Substitutions in a nanobody against a DUF1801 domain-containing protein

The target is a DUF1801 domain-containing protein from an Anaerolineales bacterium: MTIIDPQIDAYLETLPPARREALTTLRGWMHAALPEAQEVIEYGMPGLFQDELICSYKSQKNYMSLYMDVDVVAAHKEALGHLNCGKSCIRFRRIDQLPKATIIQMLQETAQKQALNQ

The starting nanobody, numbered sequentially along its chain: QVQLVESGGGLVQAEGSLRLSCLVSGDVSSIIEMGWYRQAPGKQREFVARINRLLIIEYADSVRGRFTISKDNSKKTLYLQMGSLQPEDTAVYYCRLISRNEYWGQGTQVTVSS

Computed backbone of the complex, before any changes:
């Protein structure tokens, strides 16, 4: 079962309501995608860890960021549509801009890639 | 074996700039994090900057805005661009790499004169 980190609850409580709701939803997708993973705070950001860091997320000034493995992001850029993506960063302003099924698949692919590296 | 070799240290006047390099050699699969640390005489080694596998960067407050960490995977090199250097930045600077194991370089001396 996913190990919850109370520090992430505290982080979310610092956010404006729309940002808190969006990132709480994303947090739920992470638990659904990887039920054995644990929550962590690294680099001052909430994230998900299984064998290595899977992803991190943050509310920025003008958008929210989801960080994932560079190769996994590259492999899914077409499915991410017109979202503003960097090498490891998927930027969004509302949770409905993120394709839920794609994000869940990317999380699972990241975890599988890391397990093969072990 | 993984080896880290720092270079680019030296003597520079206050407000000057230096660029440190850390060349990674050996079998270096699955790098989790790389970073820079420093140790001044009589003090404990302290964190300067780090970058993880998701390209997320963190700086110590004392260097934020003046130092920039970056890496070039094709050259297997980690960089630290240091600007607006002050005498307080005088230290031996160490490169650190975390994978399955932790590796440190032998350090490069940076001396900032007033």
């Amino acid at each position: 079962m996913t190990i919850i980190d109370p520090q992430i609850d505290a982080y979310l409580e610092t956010l404006p309501p729309a940002r808190r709701e969006a990132l709480t939803t994303l947090r739920g997708w992470m638990h659904a995608a990887l039920p054995e993973a644990q929550e962590v705070i690294e680099y001052g950001m909430p994230g998900l860890f299984q064998d290595e860091l899977i992803c991190s997320y943050k509310s920025q000034k003008n958008y929210m960021s989801l960080y994932m493995d560079v190769d996994v992001v590259a492999a899914h850029k077409e499915a991410l549509g017109h979202l503003n993506c960097g090498k490891s960063c998927i930027r969004f302003r509302r949770i409905d801009q993120l394709p839920k099924a794609t994000i869940i698949q990317m999380l699972q692919e990241t975890a599988q890639k890391q397990a093969l590296n072990q | 074996q993984v080896q880290l070799v720092e270079s680019g240290g030296g003597l520079v006047q206050a407000e000057g700039s230096l660029r440190l390099s850390c060349l990674v050699s050996g079998d270096v699969s699955s790098i989790i994090e790389m970073g820079w640390y420093r140790q001044a005489p009589g003090k404990q080694r302290e964190f300067v900057a780090r970058i993880n596998r998701l390209l997320i960067i963190e700086y110590a407050d004392s260097v934020r805005g003046r130092f920039t960490i970056s890496k070039d995977n094709s050259k297997k090199t980690l960089y630290l661009q240091m600007g607006s250097l002050q005498p307080e930045d005088t230290a031996v600077y160490y490169c650190r790499l975390i994978s399955r194991n932790e590796y440190w370089g032998q350090g490069t001396q940076v001396t900032v004169s007033s």

Every structure and binding effect described here is inferred by computation, not observed.

What do L54K, I56L and E58W do to the starting design? The calculation strongly disfavors them and finds no reliable binding position. All three lie in CDR2, where Leu54 rests against the target's Leu53, Cys55, Tyr67 and Met68, Ile56 against its Tyr43, Met45 and Tyr67, and Glu58 against its Tyr43. Lysine's charge may be costly in such nonpolar surroundings, but no substitution is tested alone.

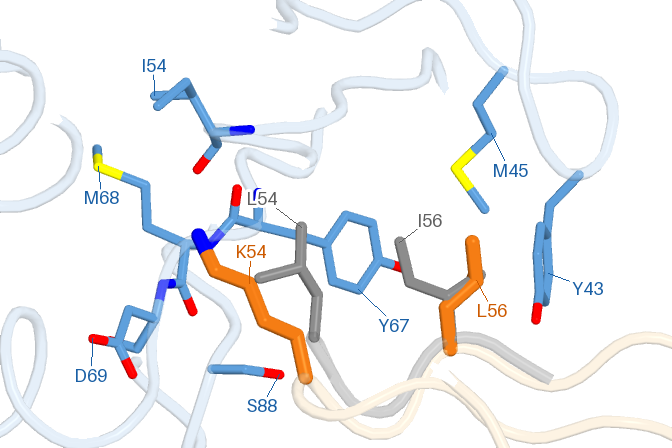
L54K and I56L on the earlier design's pose, with old side chains gray, new ones orange, and target residues including Tyr43, Tyr67 and Met68 blue. Dashes in these pictures mark polar contacts in a single prediction; only those that persist from model to model count as bonds in the text.

How do I32M and I56W fare? This variant is a much poorer predicted binder, with no dependable placement. The original Ile32, in CDR1, touches the target's Glu52. Methionine is a modest change there, whereas tryptophan is far larger than Ile56 and may not fit among the target's Tyr43, Met45 and Tyr67.

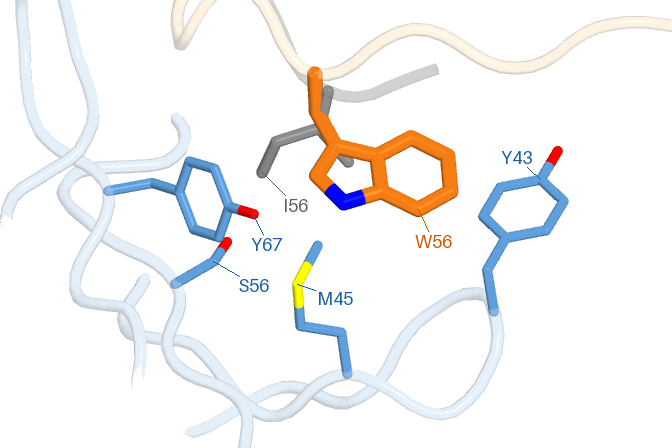
I56W beside the target's Tyr43, Met45, Ser56 and Tyr67.

What follows from S29T, S30Y and I98S? The calculation favors this variant, which becomes the incumbent, or best design so far. In CDR1, Ser30 only grazes the target's Glu52 and Asn117, while Tyr30 lies against its helical Lys113 and Asn117. Thr29 gains a faint contact with Asn117, and CDR3 position 98 has no lasting contact either way. The binder's Arg53 also exchanges a salt bridge to the target's Glu52 for one to Asp71. The tyrosine's reach plausibly helps, although all three substitutions share the result and are carried forward.

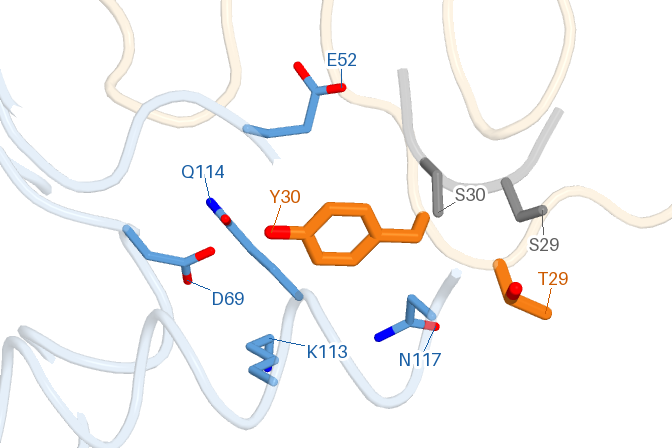
S30Y and S29T near the target's Glu52, Lys113 and Asn117.

Where do E33K and N52I leave the design? They are heavily disfavored by the calculation, and the binding position becomes uncertain. Both original residues meet the target's Tyr43, Glu33 of CDR1 through a hydrogen bond and Asn52 of CDR2 through close contact. Reversing one charge and replacing a small amide with a branched hydrocarbon could each upset the fit around that ring.

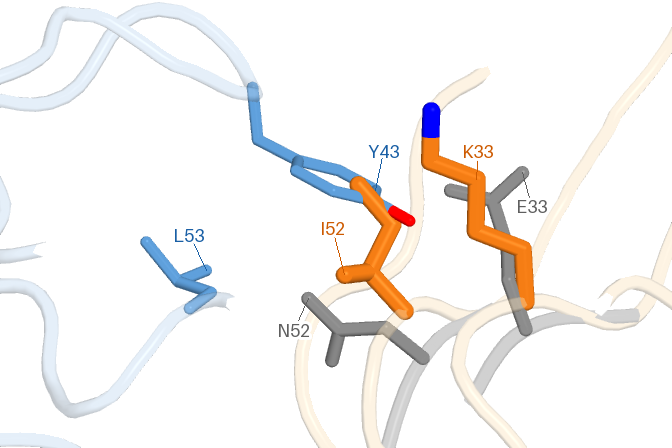
N52I and E33K on the earlier design's pose, with the target's Tyr43 and Leu53.

How do Y30F, I32A and L54Y compare with the incumbent? They make a far poorer predicted binder that cannot be placed with confidence. Position 30 loses its hydroxyl, and alanine shortens the side chain that touches the target's Glu52. A rigid ring also replaces Leu54, whose backbone hydrogen-bonds to the target's Ser88. Crowding there is one possible cause among several.

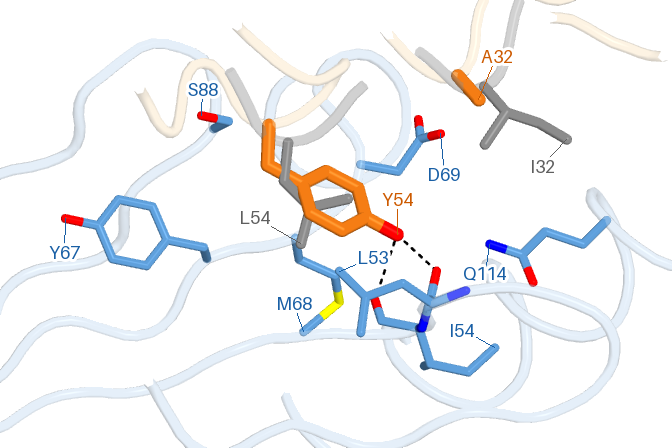
L54Y and I32A with target residues including Leu53, Tyr67, Met68 and Ser88.

What is the effect of Y30L, R50F and R53F? The calculation disfavors them by a wide margin and gives no trustworthy complex. In the incumbent's CDR2, Arg50 leans on the target's Tyr43, and Arg53 forms salt bridges with its Asp69 and Asp71, despite the nearby positive Lys113. Phenylalanine cannot pair with those acids. That loss may matter, though the rings of Tyr30 and the new Phe50 are also, respectively, lost and added.

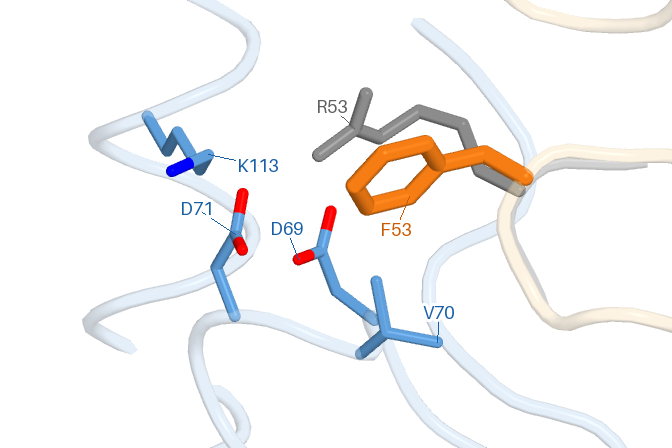
R53F on the earlier design's pose, near the target's Asp69, Asp71 and Lys113.

How does the design respond to L54S, I56F and R100K? It becomes a much poorer predicted binder, without a settled position. Serine offers little of Leu54's nonpolar surface, and phenylalanine adds bulk at position 56. In CDR3, lysine replaces Arg100, which hydrogen-bonds to the backbone of the target's Asn117 and Gln118. This trial cannot separate the three effects.

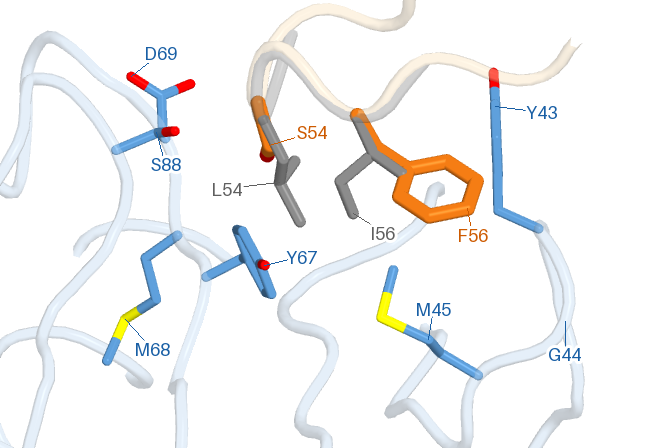
L54S and I56F on the earlier design's pose, among the target's Tyr43, Met45, Tyr67 and Met68.

What happens with R53K, L55F and R100H? The variant is disfavored by the calculation. Lys53 pairs with the target's Glu52 in place of Asp69 and Asp71, so a positive charge alone does not preserve the arrangement here. Leu55, in CDR2, touches the target's Val70, Lys87 and Ser88, but Phe55 keeps only Val70, and His100 makes no lasting contact. The binder's Tyr30 also leaves Lys113 and Asn117 for Glu52, suggesting a wider shift of the interface.

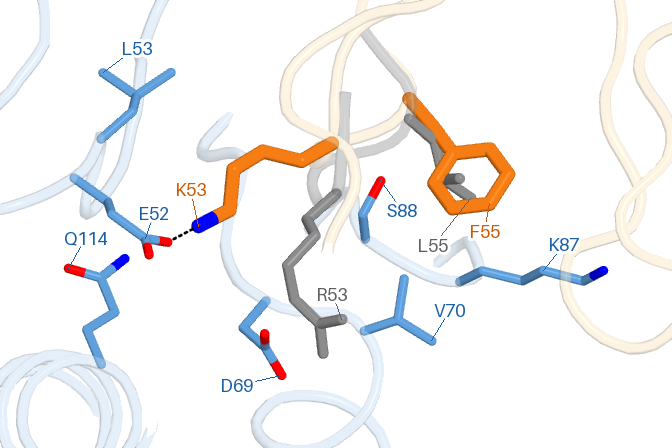
R53K and L55F with target residues including Glu52, Asp69, Val70 and Lys87.

What do I56V and R100K bring? The calculation rates this variant about level with the incumbent, which stays. Val56 still reaches the target's Tyr43, Met45 and Tyr67, while Lys100 only brushes its Asn117 and Gln118. A smaller aliphatic residue therefore seems acceptable at 56, and Arg100's hydrogen bonds appear dispensable. This points to L54S or I56F as the trouble in the earlier trial containing R100K.

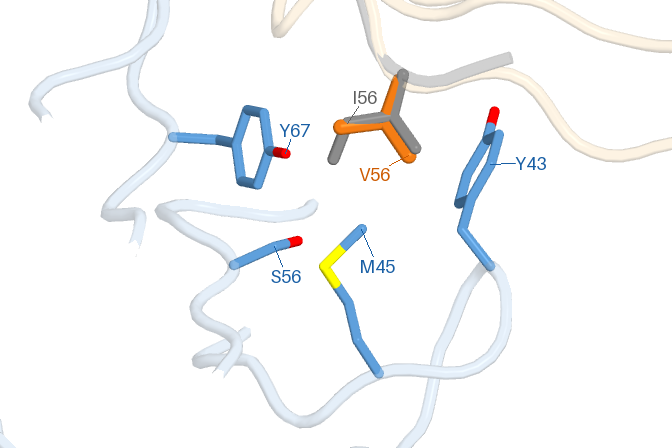
I56V beside the target's Tyr43, Met45 and Tyr67.

What is the result of pairing R50D with I56L? A far poorer predicted binder emerges, with no reliable placement. Aspartate is short and negative, and probably cannot lie along the target's Tyr43 as Arg50 does. Leucine keeps the size and nonpolar character of Ile56 but branches differently. From this pair alone, either could be responsible.

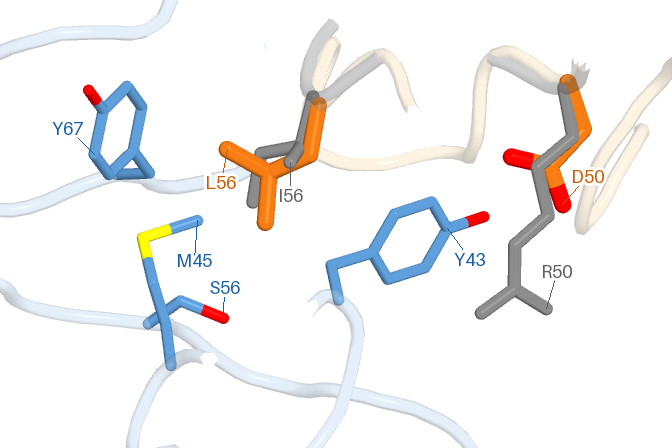
I56L and R50D on the earlier design's pose, near the target's Tyr43, Met45 and Tyr67.

How do I51T and N52A perform? The calculation strongly disfavors them, leaving the complex ill defined. Ile51, in CDR2, hardly reaches the target's Tyr43, so any effect of threonine may come through the loop's own shape. Alanine removes much of the side chain that Asn52 sets against Tyr43. The contacts do not show which matters more.

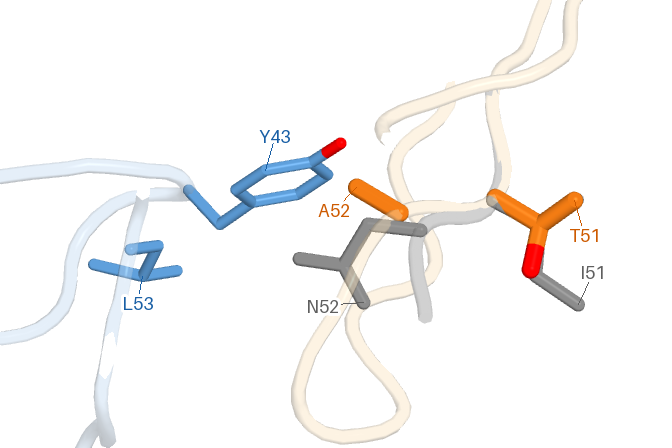
N52A and I51T on the earlier design's pose, with the target's Tyr43 and Leu53.

What comes of L55Y, I56V and R100Q? Together they give a much poorer predicted binder. Tyr55, like Phe55 before it, keeps the target's Val70 but loses Lys87 and Ser88. Val56 retains its partners, and Gln100 still hydrogen-bonds to the backbone of the target's Asn117. The binder's Tyr30 again moves from Lys113 toward Glu52. Since Val56 was tolerated earlier, a ring at 55 is the leading suspect, though position 100 changes in both aromatic trials.

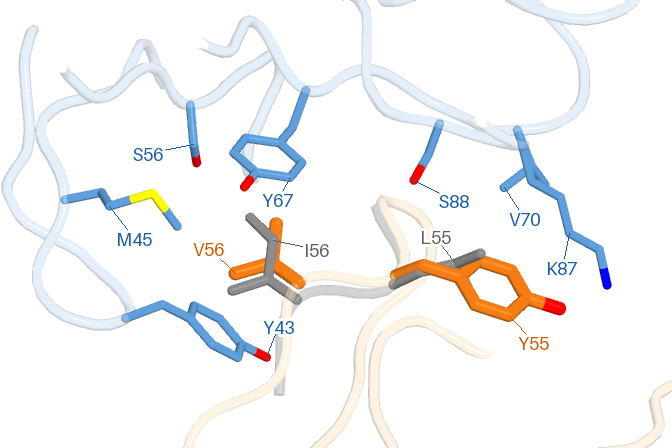
I56V and L55Y with the target's Tyr43, Tyr67, Val70, Lys87 and Ser88.

Where do I32Y and I56L place the design? This is a better predicted binder, and it becomes the incumbent with both substitutions. Tyr32 keeps the contact with the target's Glu52 and extends to its helical Gln114, touching that residue and hydrogen-bonding to its backbone. Leu56 has the same partners as Ile56. The binder's Arg50 gains a salt bridge with the target's Glu42, and Arg53 a backbone hydrogen bond with its Val70. Tyr32 plausibly drives the gain, but is not isolated. Leucine's acceptability here suggests that the other substitutions harmed the earlier I56L variants.

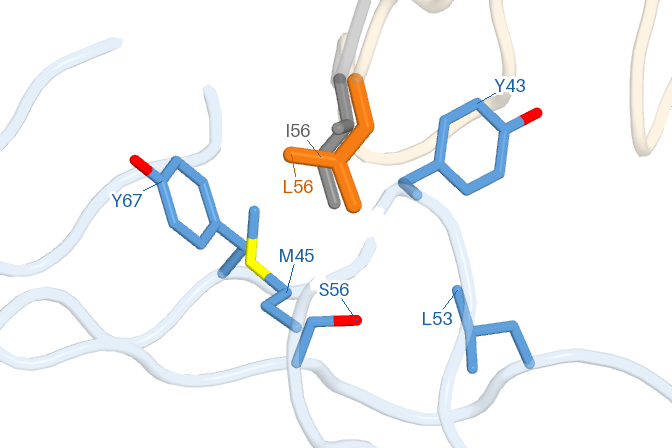
I56L beside the target's Tyr43, Met45, Leu53 and Tyr67.

What do Y30S, Y32I and L56I change? The variant is sharply disfavored by the calculation. The incumbent's Tyr30 hydrogen-bonds to the target's Asp69 and lies against its Lys113, Gln114 and Asn117, whereas Ser30 bonds only to Glu52. Ile32 has no lasting contact, and Ile56 keeps the usual partners. The binder's Arg50 loses the target's Glu42, and Arg53 swings from Asp71 back to Glu52. The two tyrosines thus appear to brace CDR1 against the target's helix and help position the neighboring arginines.

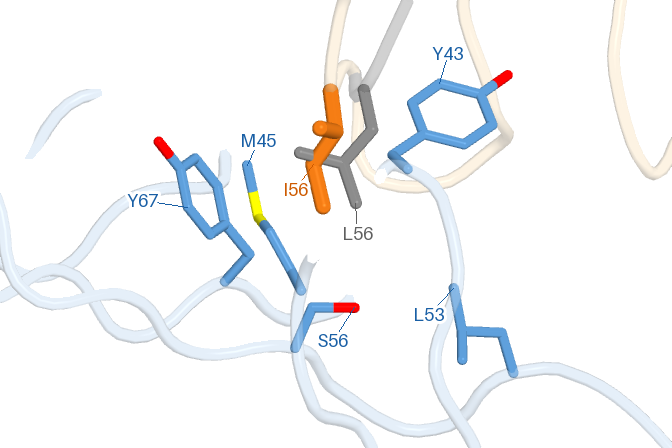
L56I with the target's Tyr43, Met45, Leu53 and Tyr67.

How do R50D and S98H turn out? They make a far poorer predicted binder whose position is uncertain. Arg50 now pairs with the target's Glu42 as well as touching Tyr43, so aspartate would replace attraction with repulsion. Ser98 only skims the target's Glu52, although histidine could crowd it. Two large losses with different companions make R50D the likelier cause.

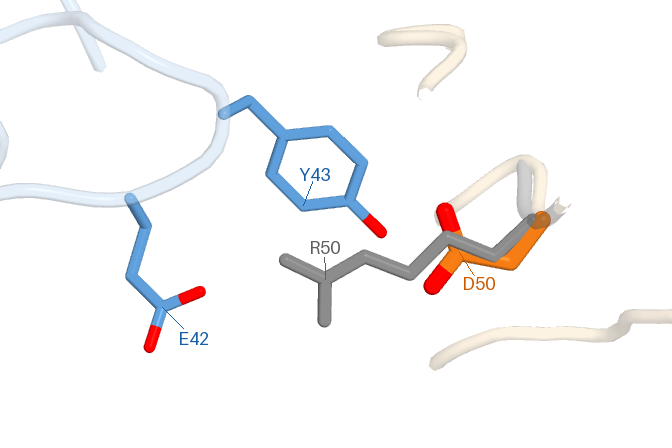
R50D on the earlier design's pose, near the target's Glu42 and Tyr43.

What about N52M with L54E? The calculation heavily disfavors the pair and settles on no binding position. Methionine lengthens the side chain beside the target's Tyr43, and glutamate brings a charge to the largely nonpolar patch around its Leu53, Cys55, Tyr67 and Met68. Every variant replacing the binder's Asn52 or Leu54 has lost badly, suggesting a close fit, though always alongside other substitutions.

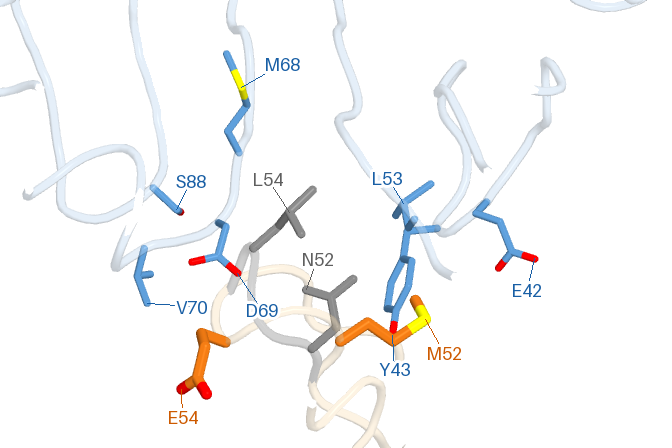
L54E and N52M on the earlier design's pose, with target residues including Tyr43, Leu53 and Met68.

How does a variant with I51Y, L56K and R100K compare? It is a much poorer predicted binder, lacking a credible placement. Lys56 would carry charge in among the target's Tyr43, Met45 and Tyr67, and Tyr51 might distort CDR2. Arg100 now touches only the target's Gln118, and lysine was tolerated there before, so the CDR2 substitutions are more suspect.

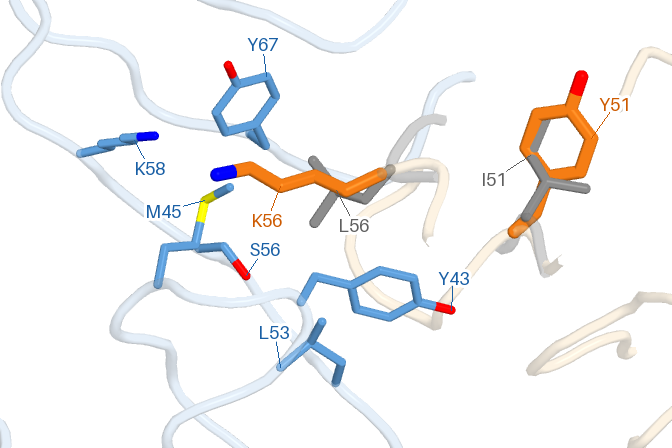
L56K and I51Y on the earlier design's pose, near the target's Tyr43, Met45, Lys58 and Tyr67.

The best design overall carries S29T, S30Y, I32Y, I56L and I98S. It is a far better predicted binder than the start, with a confidently modelled interface. Its sequence is: QVQLVESGGGLVQAEGSLRLSCLVSGDVTYIYEMGWYRQAPGKQREFVARINRLLLIEYADSVRGRFTISKDNSKKTLYLQMGSLQPEDTAVYYCRLSSRNEYWGQGTQVTVSS

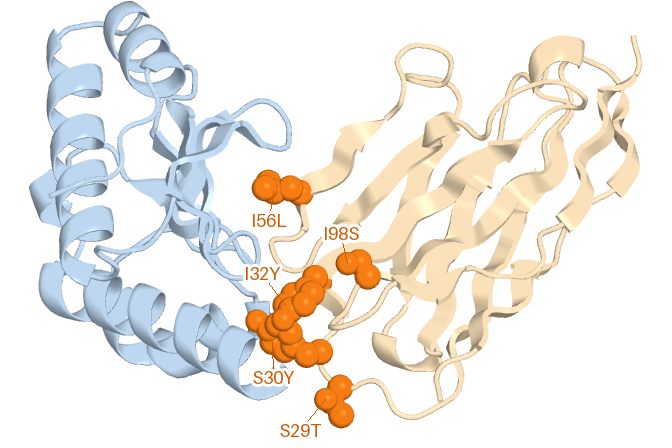
The whole final complex, with the target pale blue, the binder pale orange and the side chains that differ from the start as orange spheres.

For this target, the predictions favor an aliphatic center in CDR2. Binder Leu54 covers the target's Leu53, Cys55, Tyr67 and Met68, and Leu55 spans its Val70, Lys87 and Ser88. Binder position 56 accepts leucine, isoleucine or valine against the target's Tyr43, Met45 and Tyr67. Variants with rings at any of these three positions, charges at 54 or 56, or serine at 54 are disfavored.

Around this center, the predictions favor tyrosines at binder positions 30 and 32, reaching the target's helix at Lys113, Gln114 and Asn117, with Thr29 also hydrogen-bonding to Asn117. They favor Arg50 facing the target's Glu42 and Arg53 facing its Asp69 and Asp71, with an acid at 50 best avoided. The binder's Glu33, Asn52 and Glu58 surround the target's Tyr43 and are safest kept, as is Ile51, while position 100 appears to tolerate lysine. Because every trial combines substitutions, each single-position preference remains an inference.